Q: The target is an Lrp/AsnC family transcriptional regulator from Actinomycetes: MTVQGESSAEARTIHRARPEHRSATPGAALDEIDLRLVELLQANSRAANNALADAVGIAPSTCLQRIRRLRETGVITRFTVDVDRRVLGLGLQALIGVRIRAGARHEMSAFMTALATLPGVVQTFFLGGDEDFLVHVAVRDSDAVRDFVLEHLSSHPAVAGTRTSLVLDHSRTAAALA

The starting minibinder is: GVEELRRRFRALLDELREGGSPEEIFLQMTLAHWAALRAAGNDPELRRRVREEFRAAFEEHEEIADERRRRAQ

This is the structural model for those sequences.
Amino acid sequence: MTVQGESSAEARTIHRARPEHRSATPGAALDEIDLRLVELLQANSRAANNALADAVGIAPSTCLQRIRRLRETGVITRFTVDVDRRVLGLGLQALIGVRIRAGARHEMSAFMTALATLPGVVQTFFLGGDEDFLVHVAVRDSDAVRDFVLEHLSSHPAVAGTRTSLVLDHSRTAAALA
Amino acid sequence: GVEELRRRFRALLDELREGGSPEEIFLQMTLAHWAALRAAGNDPELRRRVREEFRAAFEEHEEIADERRRRAQ
């Protein structure tokens, strides 16, 4: 029988919260335990509640309550899975910068809302600078990128111009799954 | 078809004239336009008519929305 003398101190040494700052009040003051729970869930969103509670040194019921509050206050926005899009036949990604006509800029938020309903749109970004927003798409091939641009962007009278960059490669940090 | 799209745009523009949200109506017009393009498939004449209807409706939307913004100043 081998006894490990290793301290589980990483939970205790990293982020021990002061006792008086432990309430997860609506409006979202985060204490060190909350931040550690977020980190653990970012690494494995399927982590069992008992394992999370043990890792941060709290009771399981308290852990459940904290996670519920983190969800209710919007600190945790959603639980999701990251999928290799090549397996889905969507192995080509593109970033499409969009410029909106000056007269249509009041409706940019509505336009981005509309774009989010389209198949293949992974995400959109409001930008500062020369382009007004960026559309990230995942599609089958370059013909599909061209068709997306022509049908949904170039054909829309609010659009002054587009610029398409094909994604040849990308990387993400392992600890921050999207 | 195009006649149904025109009727839809007219209703949305009427709602805009009656004080409806310019942003929500812009959204609905854009979605209807894209749905009509998908329904038109590869028919170039039908796609041209769909685009013409949307351009006309879009210009009218922007005119009404601009007028309302001026009045609110």

A: All structures and outcomes here are predictions, with no measured affinities behind them.

Q: The first design edits the binder with F26K/L31W. F26 rests against target E107, F111, H156 and A158, and L31 against target A114. What happens?

A: The pair is computed to be strongly unfavorable, and no reliable binding pose emerges. Burying lysine's charge or crowding in a tryptophan could each be responsible. The starting design remains the template, the best so far and the base for edits.

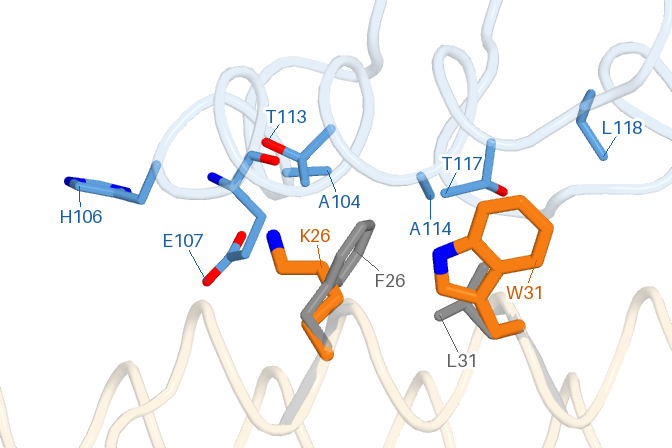
F26K/L31W is overlaid on the template's pose, with old side chains gray, new ones orange and target residues, including E107 and A114, blue. Here and below, any dashes link polar atoms that lie close in one sampled model; a bond that most other predictions lack is treated as absent in the text.

Q: What about F54D, where the binder's ring meets target H156 and P157?

A: It is expected to hurt badly, leaving the binder's placement uncertain. Aspartate probably pays too much to shed water against those rings.

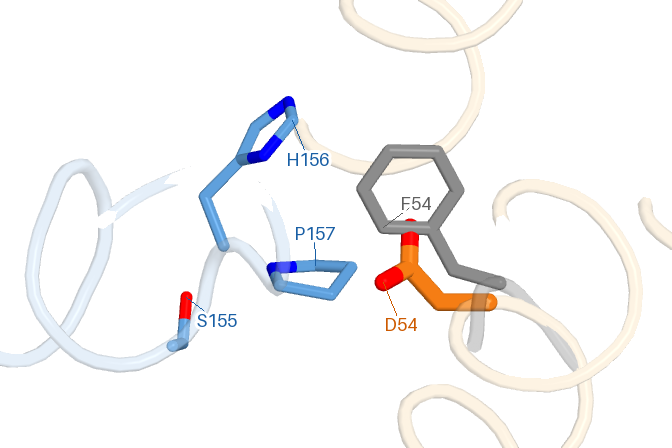
F54D is overlaid on the template's pose beside target S155, H156 and P157.

Q: F26Y/F58W changes the ring beside target F111 and another touching target A104, P157 and A158. How does it fare?

A: It is computed to be very unfavorable, with no dependable pose. Either enlarged ring may fit poorly, though both remain aromatic.

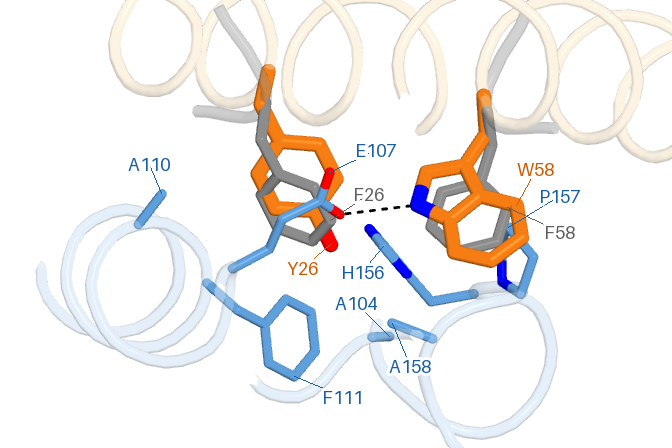
F26Y/F58W is shown with target A104, F111, H156 and P157.

Q: Binder W34 touches target F111, A114, L115, L118 and H152, and hydrogen-bonds to that histidine's backbone. What does W34L do?

A: This edit is expected to hurt greatly, and the docking becomes uncertain. Leucine covers less surface and has no side-chain hydrogen-bond donor, both likely costs.

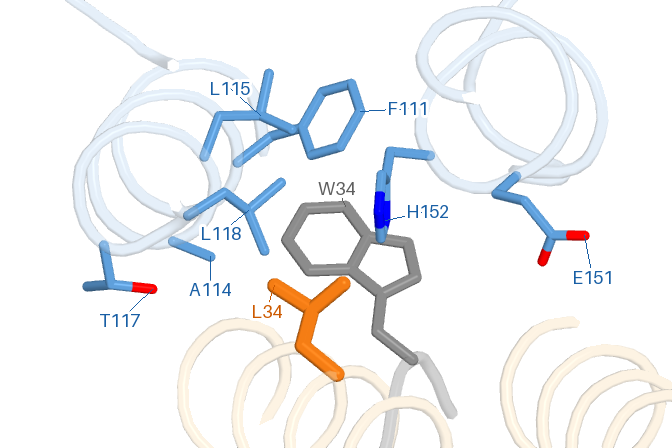
W34L is shown among target F111, A114, L115, L118 and H152.

Q: And F26Y/E62I? Binder F26 lies against target E107 and F111, while E62 holds a like charge near that glutamate.

A: Together they are computed to be unfavorable, without a trustworthy pose. Any relief of repulsion may be outweighed by tyrosine's added hydroxyl, but the effects cannot be separated.

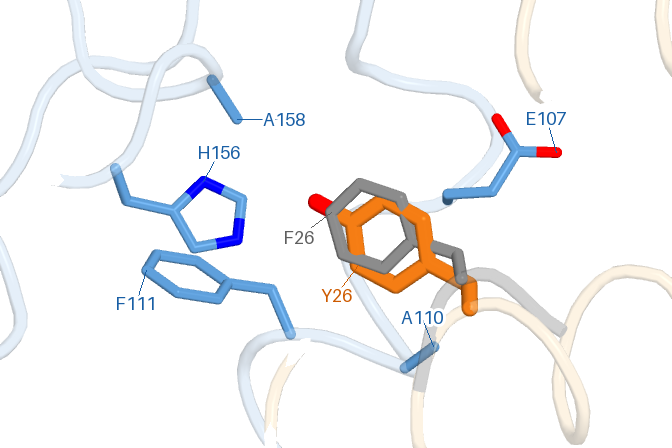
F26Y appears beside target E107, F111, H156 and A158.

Q: G20A alters a binder loop residue with no lasting target contact. Does it matter?

A: It is expected to help, and this design becomes the template. Alanine makes no lasting contact either, so the interface doesn't explain the gain. It may restrain the loop leading into helix 2.

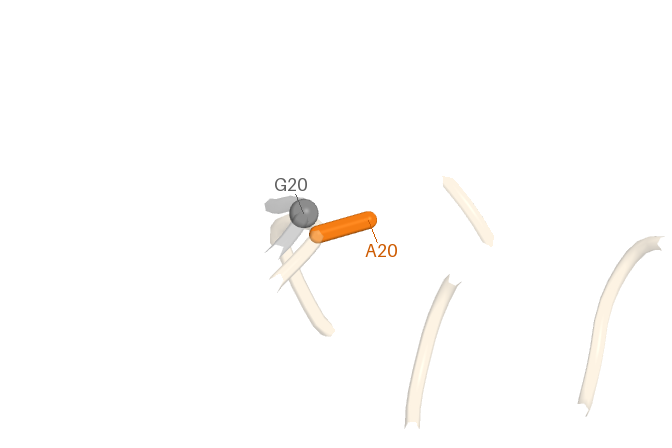
G20A is shown with no target residue close enough to draw.

Q: How about W34H, replacing the tryptophan that spans target F111, L115, L118 and H152?

A: Against the new template it is computed to be highly unfavorable, and no clear pose results. Histidine can donate a hydrogen bond, but is probably too small and polar for this patch.

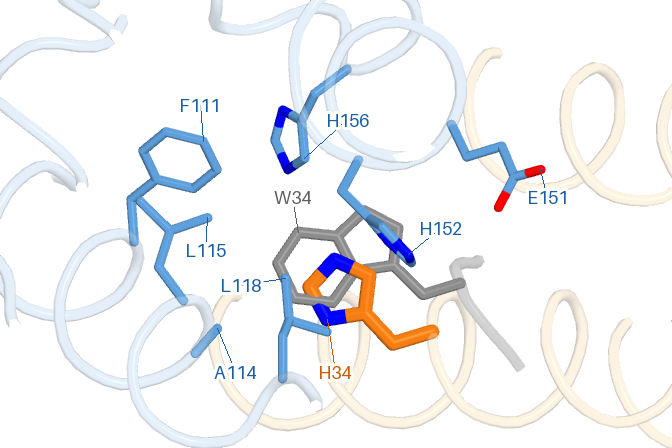
W34H appears with target F111, L115, L118 and H152.

Q: Binder E23 only grazes target H106 and A110. What comes of E23Y?

A: It is expected to be about neutral, so the template stays. Tyrosine lies against target S109 and A110 and hydrogen-bonds to target T113, while binder E62 settles against target E107. However, binder F26 loses target A158 and binder H61 loses target E107, so gains and losses may cancel.

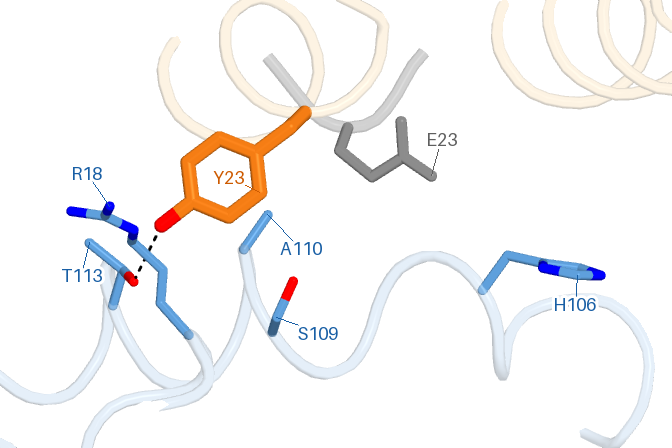
E23Y is shown near target H106, S109, A110 and T113.

Q: W34P/E62F replaces the tryptophan on the target's F111 patch and the glutamate near target E107. What is the result?

A: The combination is expected to hurt. P34 keeps only target H152, and F62 reaches target A104 and A158. Binder L27 and T30 gain target A110 and A114 respectively, but binder R51 and F54 lose their hold on target S155 to P157, and binder E23 nears the like-charged target E107. Proline probably both uncovers the patch and distorts helix 2. The new contacts might explain why the setback is milder than with W34L or W34H.

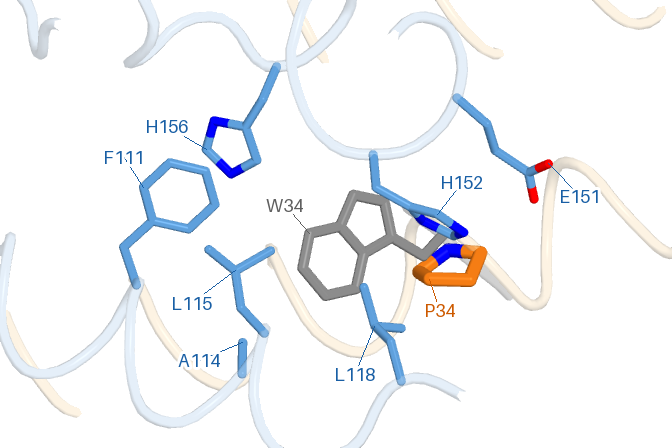
W34P is shown with target F111, L115, L118 and H152.

Q: What of L27N, where the binder's leucine leans on target T113 and A114?

A: That is computed to be sharply unfavorable, with no convincing placement. A polar amide seems a poor partner for those residues' methyl groups.

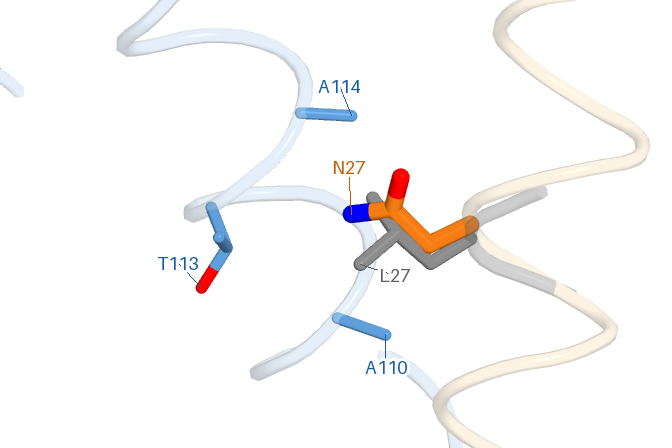
L27N appears beside target A110, T113 and A114.

Q: In the template, F58 touches target P157 and A158, and E62 sits near target E107. How does F58L/E62Y do?

A: It is expected to hurt considerably. L58 retains only target P157, although Y62 meets target A104 and binder R55 picks up target P157. Losing the ring at 58 may cost more than these contacts return, but the tyrosine could also be at fault.

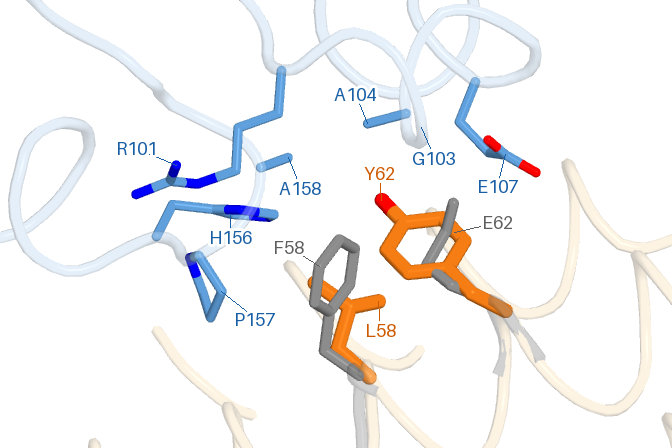
F58L/E62Y is shown with target A104, E107, P157 and A158.

Q: Binder R38 just brushes target L118, E151 and H152. What follows from R38P?

A: The edit is computed to be severely unfavorable, and the pose is unresolved. Proline lacks the backbone NH a helix uses, so it likely disturbs helix 2 one turn from binder W34.

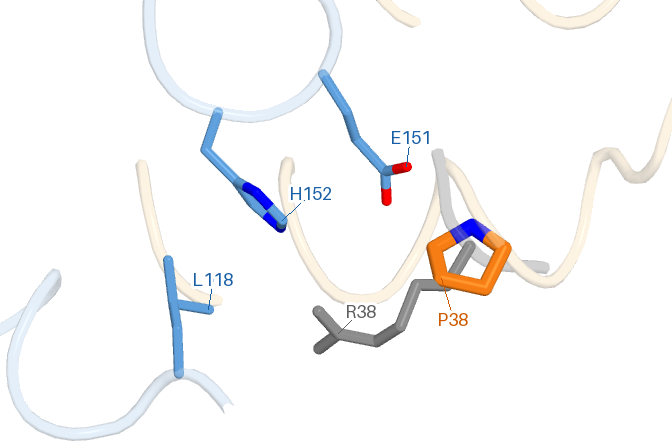
R38P is overlaid on the template's pose near target L118, E151 and H152.

Q: F26L/L27F swaps two binder neighbors, the first touching target E107, A110, F111, H156 and A158, the second target T113 and A114. What is predicted?

A: The swap is expected to hurt a great deal, and gives no reliable docking. Both positions stay hydrophobic, which suggests that shape matters at one or both.

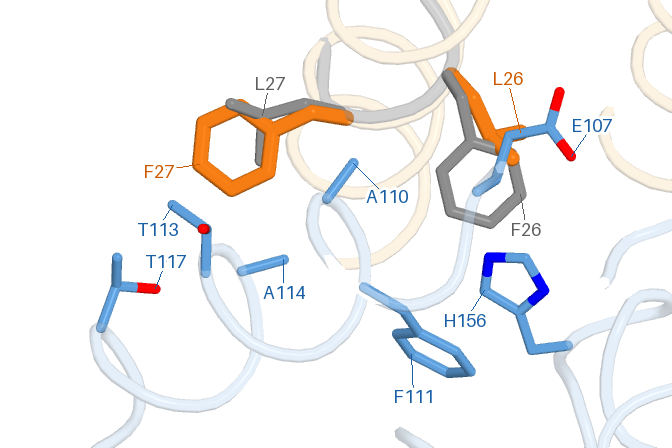
F26L/L27F is overlaid on the template's pose by target F111, T113, A114 and H156.

Q: And W34L/E63R? Binder W34 covers the patch around target L115, while E63 has no regular target partner.

A: This design is computed to be strongly unfavorable, with its placement in doubt. W34L alone does much the same, so losing tryptophan is probably explanation enough.

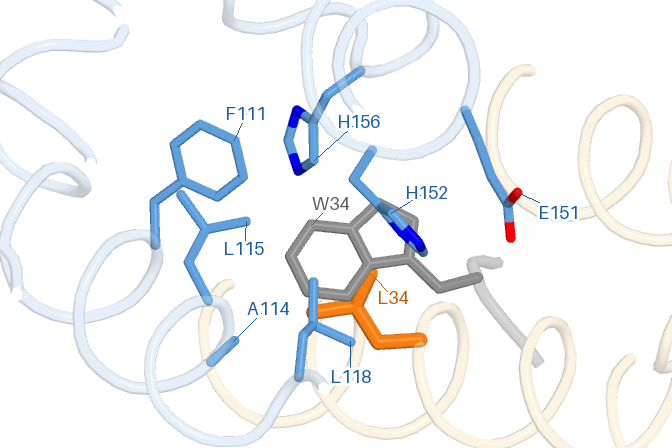
W34L appears among target F111, L115, L118 and H152.

Q: In I25V/F54A, binder I25 has no persistent target contact and F54 rests on target H156 and P157. How does that turn out?

A: The pair is computed to be strongly favorable and joins G20A in the template. V25 still has no persistent contact, and A54 keeps target P157. Binder T30 gains target A114, binder H33 meets target H156, and binder R38 forms a salt bridge with target E151. Binder E62 no longer sits close to the charge of target E107, while binder L31 and F58 give up target A114 and A158 respectively.

A small nonpolar residue at 54 may let the helices seat better without the charge aspartate brings, though neither edit is isolated.

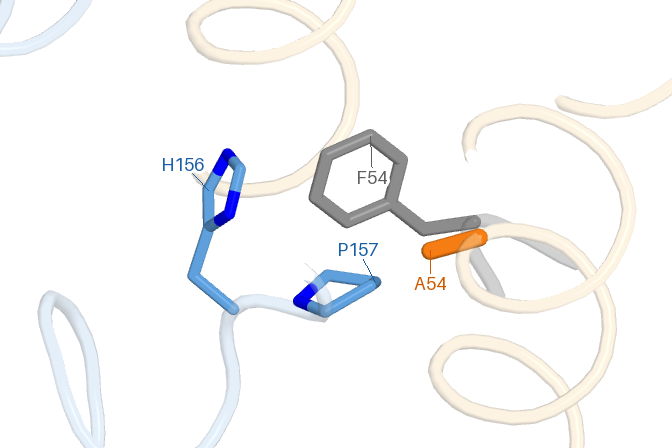
F54A is shown beside target H156 and P157.

Q: What about F26R/T30I? Both old residues touch target F111 and H156, and T30 also meets target A114 and hydrogen-bonds to that histidine.

A: These edits are expected to hurt heavily, and no credible pose remains. Arginine may bury a charge, and isoleucine cannot make threonine's hydrogen bond; either could be responsible.

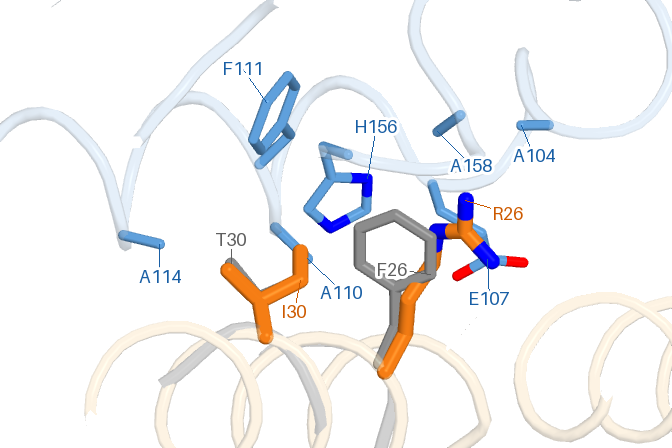
F26R/T30I is overlaid on the template's pose with target E107, F111, A114 and H156.

Q: Which design is best overall?

A: The one carrying G20A/I25V/F54A, computed to be far more favorable than the start: GVEELRRRFRALLDELREGASPEEVFLQMTLAHWAALRAAGNDPELRRRVREEARAAFEEHEEIADERRRRAQ

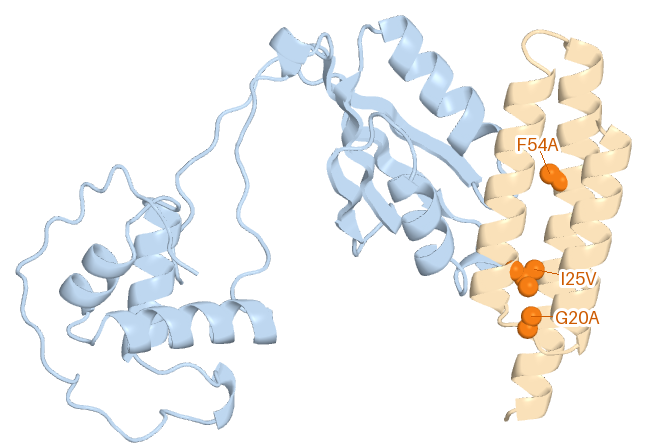
The final complex shows the target in pale blue and the binder in pale orange, with the G20A/I25V/F54A side chains as orange spheres.

Q: What does this target want from a binder?

A: The predictions favor a hydrophobic face on binder helix 2: tryptophan at 34 covering target F111, L115 and L118 and bonding to the target's H152 backbone, leucine at 27 against target T113 and A114, and phenylalanine at 26 and threonine at 30 beside target H156. On helix 3, they favor phenylalanine at 58 and alanine at 54 against target P157. The evidence for F26, T30, F58 and A54 comes only from paired edits.

Around that core, the modelled salt bridges pair binder R38, E62 and R69 with target E151, R101 and E107 respectively. Away from it, alanine is preferred to glycine at binder position 20. The predictions argue against adding charge or polarity to the core, replacing W34, resizing the rings at 26 and 58, and putting proline in helix 2.